The surface that this nanobody covered was a stretch of beta sheet with a helix running beside it. It offered glutamates on one side, a small hydrophobic patch on the other, and exposed backbone along a strand edge. It belongs to our target, an HMA domain-containing protein from Lapidilactobacillus.

Here is the target sequence: MEQLTITLEPLACQSCFEQIQDALEQQPGVGEVAAYFKTNKLVIQFNLKSTSDAELEKVVTSMGYNVAKTSVAR

And here is the starting nanobody: QVQLQESGGGLVQAGGSLRLSCTTSGFTSNLYSLSWFRQAPGEEREFVGRIRLSSGSTRYADSVKGRFTISRDNAKNTFYLQMNSLKTEDTAVYYCAAMTWDEPVFYWGQGTQVTVSS

Modelled complex:
């Protein structure tokens, strides 16, 4: 399992993070998705066999949220 | 110091049931979620399910949905994975993993072996 950290442009809304978490959890190969709304971060466990960091970032941007940066850890 | 310890693994016949435990220590009421993963020989570690502490909500992998249930004890330091209608393909080492509110880091247990015989 790989770990993707997405930092979003500032959001004021916990329910916004919940909507993003729900959408990411529906993607193939995704494990837990944690939201750190105080620091505007999402941490996503995923399997490279089924998806990619680029695909998961696209889910977030397609929902209308701005991504400030990403990082991937193994 | 933060620690996770799985227990309850063993040998069980197909169709049977088994309950795994994950005891947490050193977490100062800062748990975000508790997840279960499994790894069969020669395979990558696979998501099984998770429970989020704020809401109590659970999510399960499609392969175990309806058969496995995650719960937590009243003292809030032990989590369970109830596994029903076990299949030979459920044979794996099962790991619990925790995330906290203050760090985007997974904490992993050492794993417990589950073997399902036909």
């Amino acid at each position: 399992m790989e770990q993707l950290t997405i930092t979003l442009e500032p959001l004021a809304c916990q329910s916004c993070f919940e909507q993003i978490q729900d959408a990411l959890e529906q993607q193939p190969g995704v494990g837990e998705v944690a939201a750190y709304f105080k620091t505007n971060k999402l941490v996503i466990q995923f399997n490279l066999k089924s998806t990619s960091d680029a695909e998961l970032e696209k889910v977030v941007t397609s929902m209308g949220y701005n991504v400030a940066k990403t990082s991937v850890a193994r | 110091q933060v620690q996770l310890q799985e227990s309850g693994g063993g040998l069980v016949q197909a169709g049977g049931s088994l309950r795994l435990s994950c005891t947490t220590s050193g977490f100062t009421s800062n748990l975000y979620s508790l997840s279960w993963f499994r790894q069969a020989p020669g395979e990558e570690r696979e998501f099984v399910g998770r429970i989020r502490l704020s809401s109590g909500s659970t999510r399960y992998a499609d392969s175990v949905k309806g058969r496995f249930t995650i719960s937590r004890d009243n003292a809030k330091n032990t989590f369970y994975l109830q596994m029903n209608s076990l299949k030979t393909e459920d044979t794996a080492v099962y790991y619990c993993a925790a995330m906290t509110w203050d760090e985007p880091v997974f904490y992993w247990g050492q794993g417990t072996q589950v073997t399902v015989s036909s």

All the structures and binding effects I describe were computed rather than measured, and they could be mistaken. Residues are numbered sequentially along each chain. Each step mutated the best design so far, which I call the template, and was compared with it.

We began in the binder's CDR3. When E103N was introduced into the template, predicted binding was essentially unchanged. The glutamate had hydrogen-bonded through its backbone to target Y36, whereas the asparagine only grazed that residue. Apparently neither the charge nor that bond mattered much, and the template kept E103.

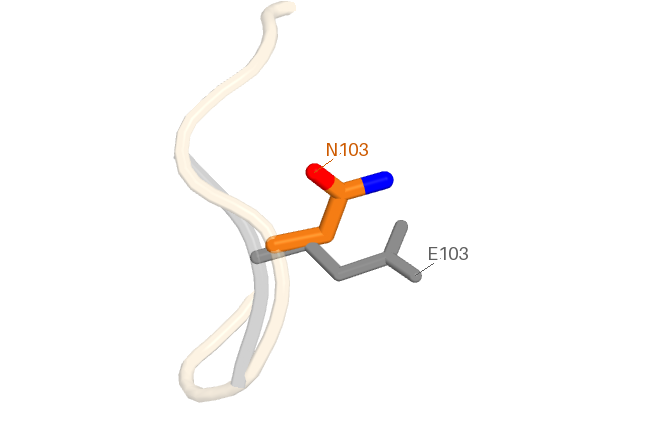
E103N, with no target residue near enough to draw; in all close-ups the old side chain is gray, the new one orange and any target residues blue. In every panel, a dashed line is a polar contact in that particular model; the text goes by what most predictions agree on, which may be fewer bonds.

Due to R59S, in CDR2, the modelled interaction was severely undermined. The arginine had lain against target E25, formed a salt bridge with it, and hydrogen-bonded to the backbone of target V30 and G31. The serine variant could not be placed reliably, probably because serine has neither the reach nor the charge for that job.

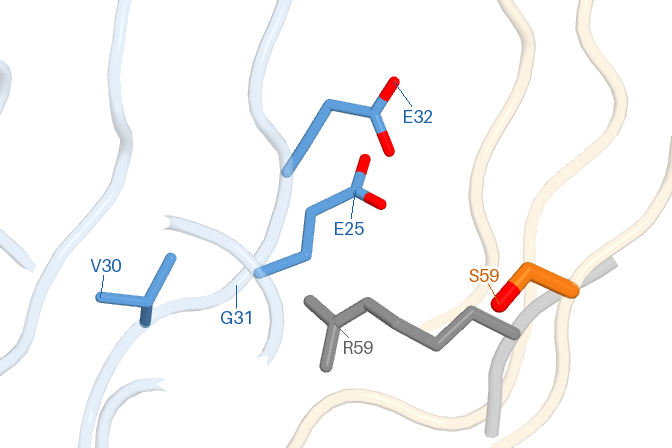
R59S beside target E25, V30, G31 and E32.

Next came S35R in CDR1, and my guess from the prediction was that it greatly weakened binding. The serine had only brushed target E32, and with arginine no dependable complex emerged. A positive charge near a glutamate sounds attractive, but I suspect there was too little room.

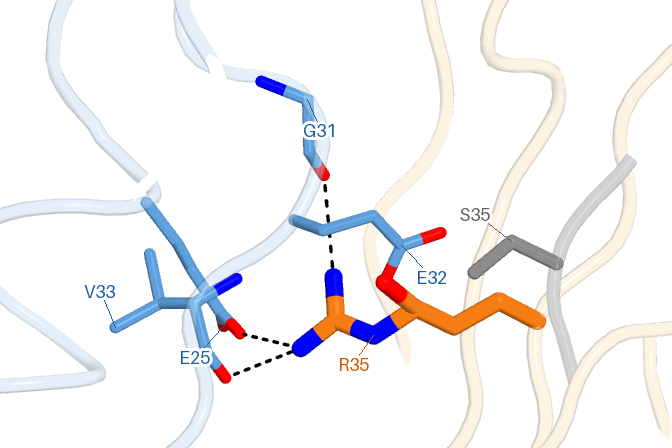
S35R with target E25, G31, E32 and V33.

When Y32V/P104H was introduced, predicted binding fell sharply. Binder Y32, in CDR1, had rested on target A34 and hydrogen-bonded to Q21 and the backbone of A35. Binder P104, in CDR3, had sat against target Y36, with its backbone bonded to Q3. The variant had no clear binding position, and either mutation could have been responsible.

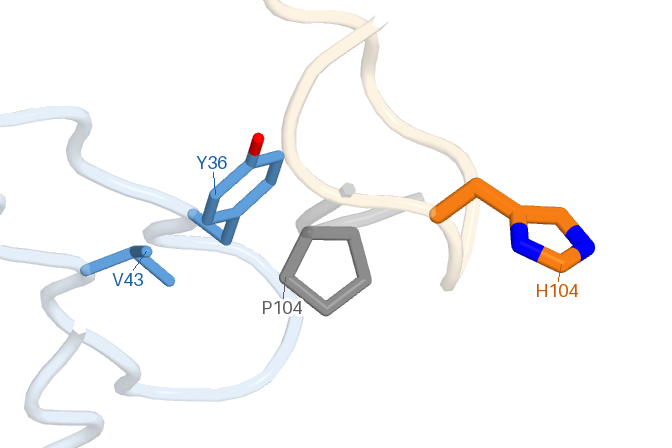
P104H laid onto the earlier design's pose, near target Y36 and V43.

With T100M, the modelled interaction was undisturbed. Threonine and methionine both hydrogen-bonded to target Y36 through the binder's main chain, which may explain why the side chain made so little difference. The template stayed as it was.

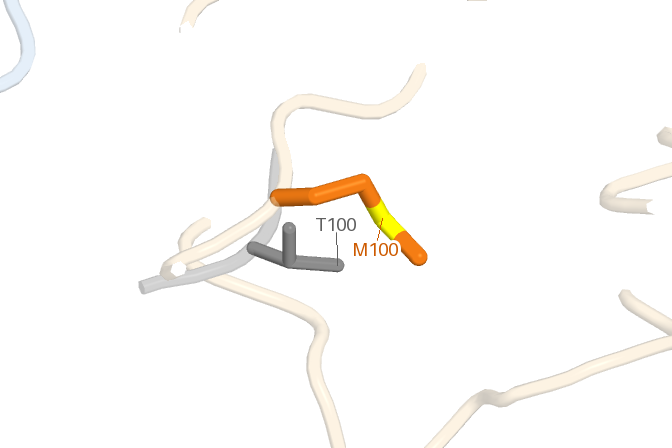
T100M, with no target residue close enough to be shown.

For R59I, my guess from the model was much weaker binding. The arginine's salt bridge to target E25 and its bonds to the target backbone gave way to an unresolved complex. Isoleucine is bulkier than serine but also did poorly, suggesting that hydrophobic bulk could not replace a long, charged hydrogen-bond donor.

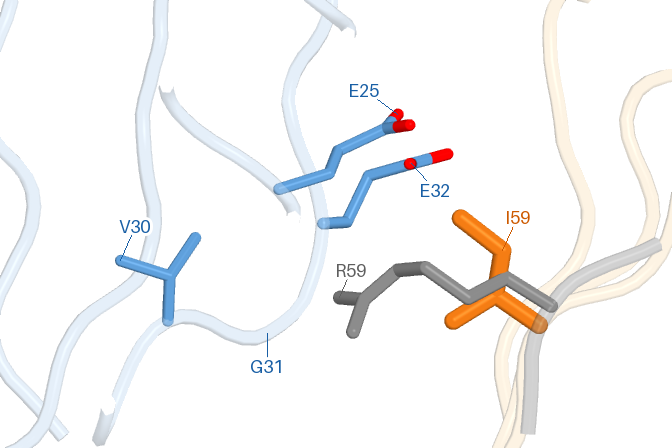
R59I beside target E25, V30, G31 and E32.

When W101I was introduced into CDR3, predicted binding improved, and this variant became the template. The tryptophan had only skimmed target A35, Y36 and F37, and the isoleucine just skimmed Y36. Those contacts did not explain the gain. Perhaps the loop settled more easily without a large ring that did little at the interface.

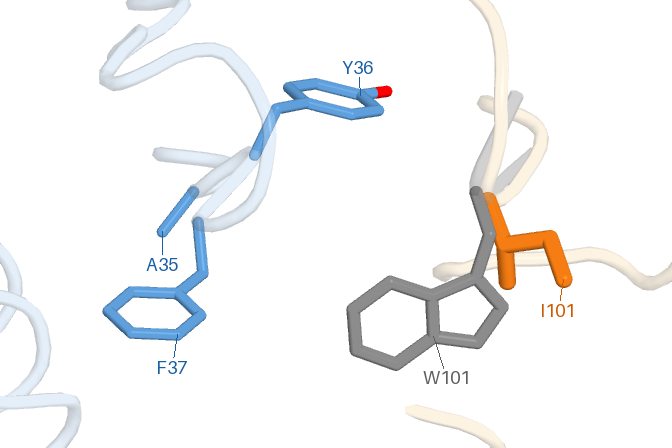
W101I near target A35, Y36 and F37.

Due to M99E/P104W, the computed interaction was badly undermined. Binder M99 had covered the hydrophobic patch of target A34, Y36 and V43, while P104 also leaned on Y36. No convincing arrangement was found afterward. Burying a carboxylate is usually costly, and tryptophan needs far more space than proline, but this step could not separate those effects.

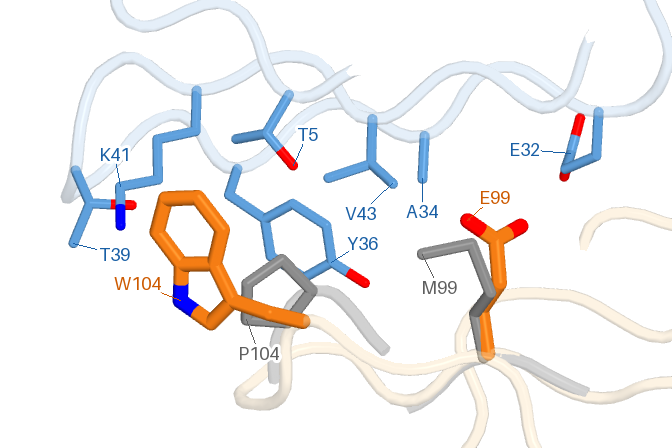
M99E/P104W laid onto the earlier design's pose, with target residues including A34, Y36 and V43.

My guess for R50Y, going by the prediction, was that it weakened binding greatly. The arginine had formed salt bridges with target E25 and E32. The tyrosine lay against both and hydrogen-bonded to E25, and binder S35 gained a bond to E32. However, binder S33, F37 and E44 lost their packing against target E32, Q45 and K49, respectively. Neutral hydrogen bonds seemed a poor substitute for charge pairing.

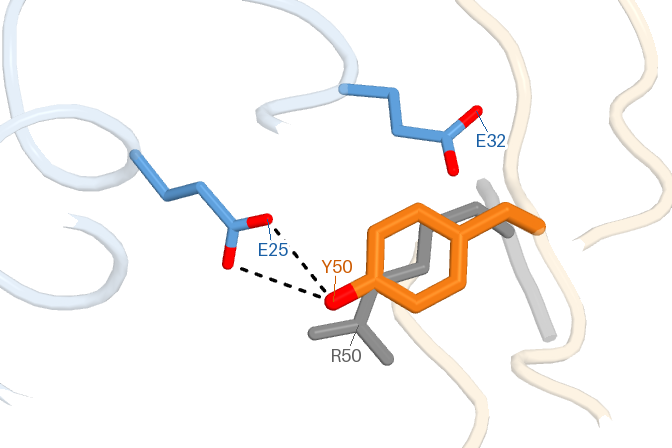
R50Y with target E25 and E32.

When S33R/R52Y was introduced, expected binding dropped steeply. Binder S33 had touched and hydrogen-bonded to target E32, while R52 had paired with target E25 and E32 and bonded to the backbone of V33. The variant could not be positioned with confidence. Its net charge was unchanged, so the placement and size of the side chains probably mattered.

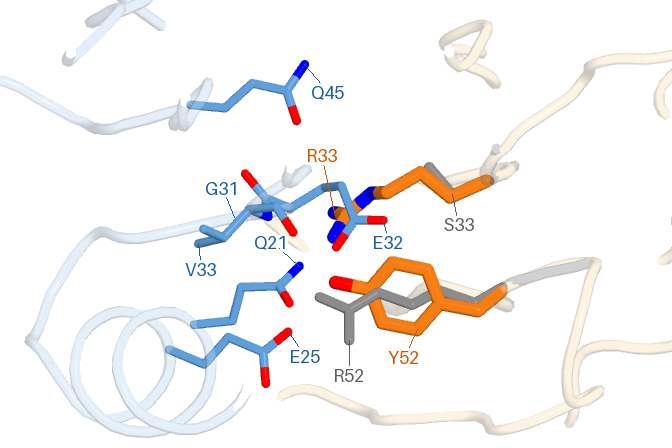
S33R/R52Y laid onto the earlier design's pose, with target residues including E25, E32 and V33.

Due to T100A/F106L, the modelled interaction was reinforced, and both mutations entered the template. Alanine kept the backbone bond to target Y36. The phenylalanine had contacted target Q3, E32 and Q45, whereas leucine reached only Q45, and binder M99 lost its packing against target A34. With less packing, the contacts offered no explanation, and I could credit neither mutation alone.

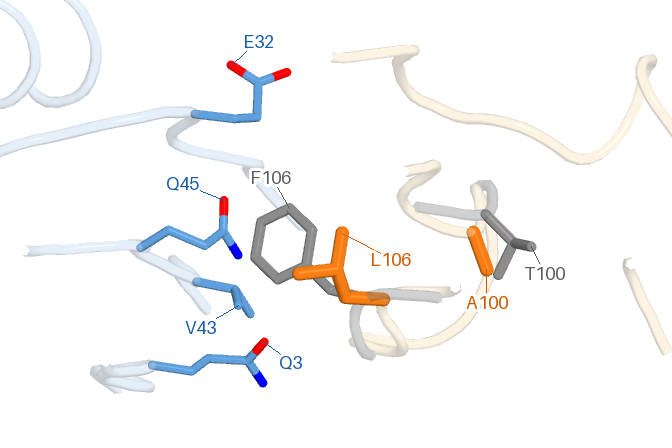
T100A/F106L with target Q3, E32, V43 and Q45.

For Y32E/D102A, the prediction pointed to much weaker binding. Binder D102 had scarcely met target Y36, but the tyrosine had engaged target Q21, A34 and A35. No reliable complex remained. I suspect the exchange of that ring for a negative charge near an acidic surface, although the alanine may have contributed.

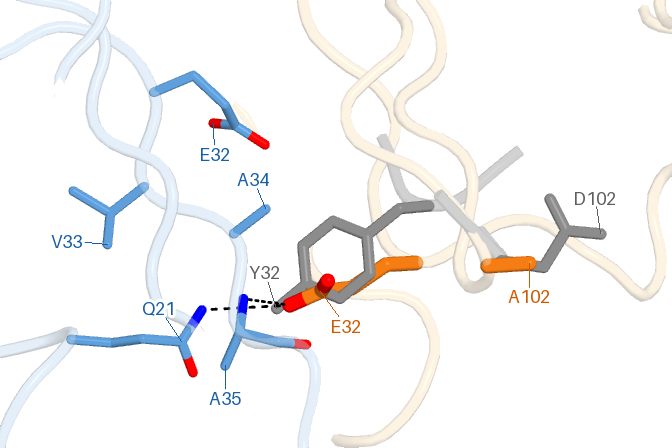
Y32E/D102A with target Q21, E32, V33, A34 and A35.

When M99I/L106F was introduced, predicted binding improved, and the pair was carried forward. The methionine had contacted target Y36 and V43, and isoleucine added A34. The restored phenylalanine spread beyond target Q45 to Q3, E32 and V43, and its backbone bonded to Q3. Binder framework residues R45 and W108 also came against target M1, though P104 lost its packing on V43. Together, the branched side chain and the ring seemed to fit the sheet more closely.

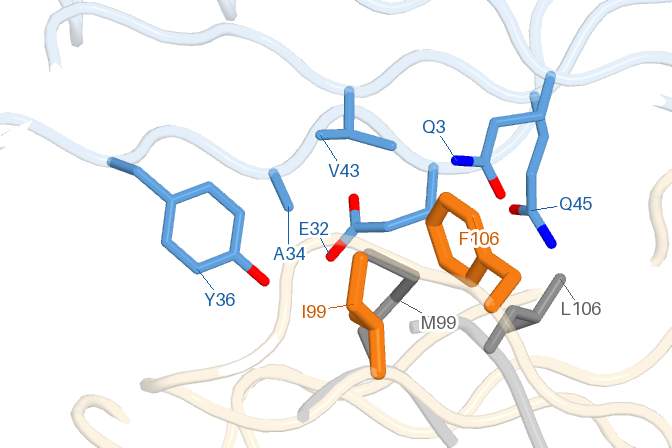
M99I/L106F with target Q3, E32, A34, Y36, V43 and Q45.

Due to R50H/P104W, the computed interaction suffered heavily. Histidine, shorter and usually neutral, touched and hydrogen-bonded to target E32, but the arginine's salt bridges were gone. Tryptophan lay on target V43 in place of the proline's contacts with Y36 and Q3. Binder S33, R45 and F106 each lost some packing too, so the disturbance appeared to spread across the interface.

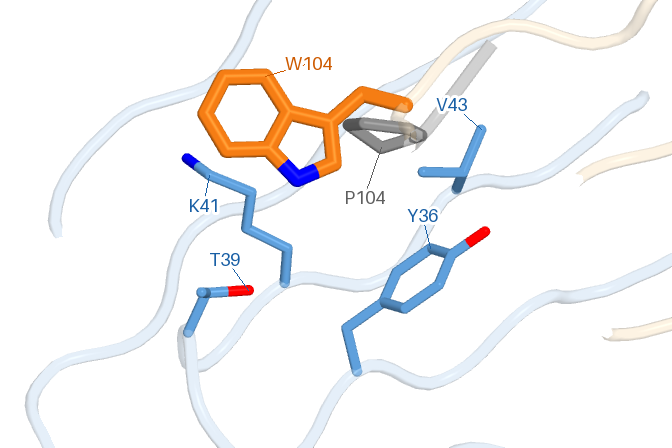
P104W near target Y36, T39, K41 and V43.

My guess from the model was that Y32H/A97I greatly weakened binding. Histidine stayed on target A34 but lacked the tyrosine's hydrogen bonds to Q21 and A35. Binder residue 97 had grazed target Q45 and now grazed M1 as well. Meanwhile binder I99 shifted from target Y36 and V43 onto E32, and P104 met V43 but lost its bond to Q3. Either mutation might have unsettled CDR3.

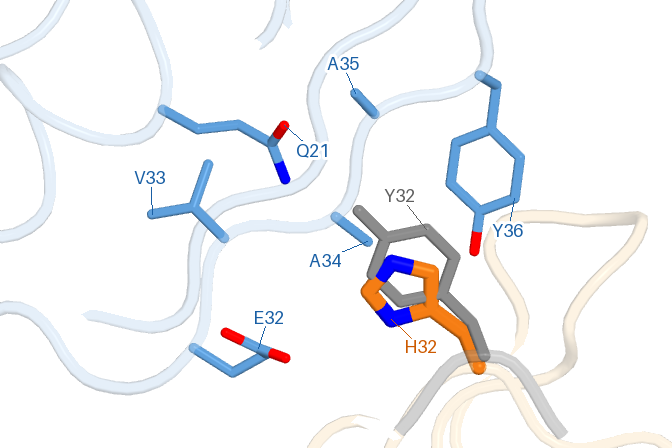
Y32H with target residues including Q21, A34 and A35.

When R52S/A100Y was introduced, predicted binding was far weaker. Binder R52 had engaged target E25, E32 and V33, and A100 had made its backbone bond to Y36. The variant gave no trustworthy structure. Since position 100 had tolerated methionine, the missing arginine was my main suspect, though tyrosine was never tested there alone.

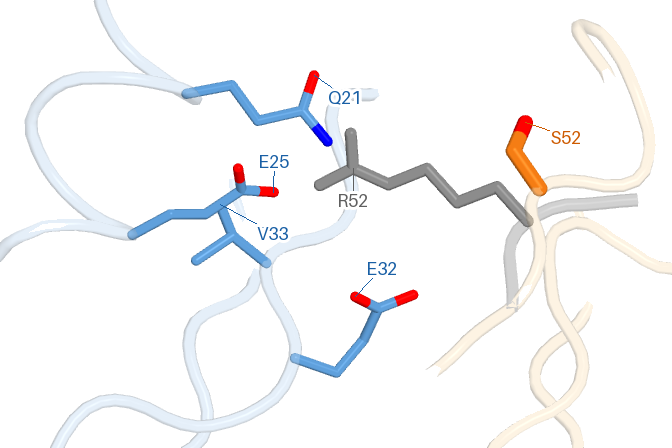
R52S with target Q21, E25, E32 and V33.

Due to Y32L/R59K, the modelled interaction was strongly undermined, leaving the binder without a well-defined position. Leucine's side chain cannot hydrogen-bond as the tyrosine had with target Q21 and A35. Lysine keeps the charge but lacks arginine's broad, forked tip, which had linked target E25 with the backbone of V30 and G31. Either loss may have been enough.

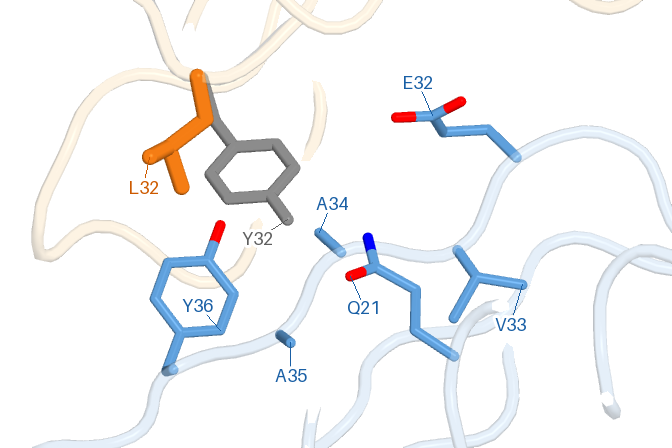
Y32L with target residues including Q21, A34 and A35.

For I99V/A100D, my guess from the prediction was weaker binding, though the drop was less drastic. Valine, one carbon smaller, only brushed target A34 and Y36, where isoleucine had packed against both and V43. Aspartate preserved the backbone bond to Y36. Binder R45 lost its packing on target M1, and F106 its bond to Q3. An underfilled patch seemed plausible, but so did a cost from the new charge.

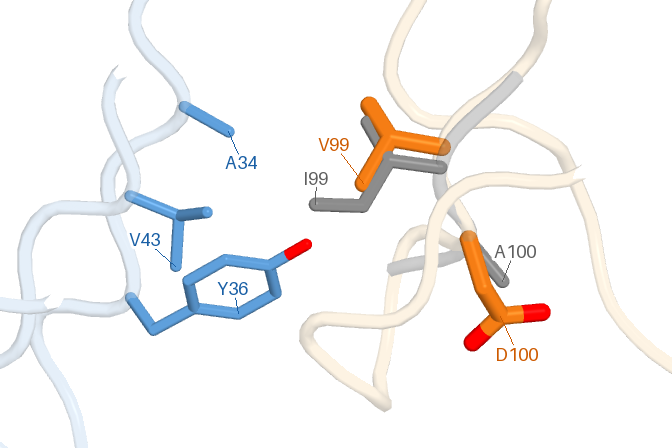
I99V/A100D near target A34, Y36 and V43.

When R52Y/I99R was introduced, expected binding was greatly weakened. The mutations removed an arginine that had paired with target E25 and E32, and put one where isoleucine had covered target A34, Y36 and V43. No credible complex resulted, plausibly because the chemistry was now mismatched at both sites.

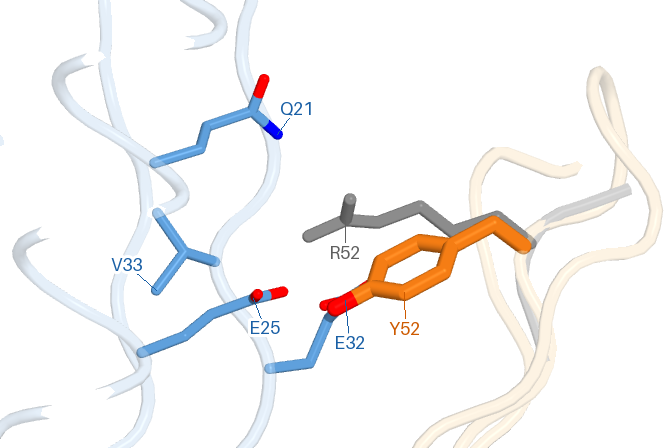
R52Y laid onto the earlier design's pose, with target Q21, E25, E32 and V33.

The best of this ranked series was therefore the template from the M99I/L106F step. It differed from the start by M99I/T100A/W101I, with position 106 back to phenylalanine. Its predicted binding was far better than the start's, and its interface was modelled with confidence.

Here is its sequence: QVQLQESGGGLVQAGGSLRLSCTTSGFTSNLYSLSWFRQAPGEEREFVGRIRLSSGSTRYADSVKGRFTISRDNAKNTFYLQMNSLKTEDTAVYYCAAIAIDEPVFYWGQGTQVTVSS

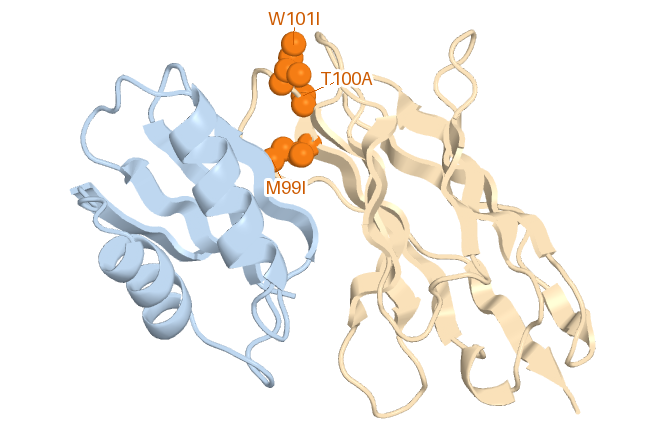
The whole final complex, with the target pale blue, the binder pale orange and the side chains that differ from the start as orange spheres.

So what did this target want from a binder? The predictions favored arginines at binder positions 50, 52 and 59, facing target E25, E32 and the nearby backbone, with single mutations supporting 50 and 59 directly. Beside them they favored small serines at 33 and 35, and a tyrosine at 32 that could both pack and hydrogen-bond, although 32 and 33 were only changed alongside other positions.

Over the sheet, the favored binder combination was isoleucine at 99 on the hydrophobic patch, alanine at 100 bonding through its backbone, isoleucine rather than tryptophan at 101, proline at 104 and phenylalanine at 106. The predictions argued against removing the arginines or crowding more in beside them and, on the evidence of paired mutations, against a charged or undersized residue at 99 or a large ring at 104.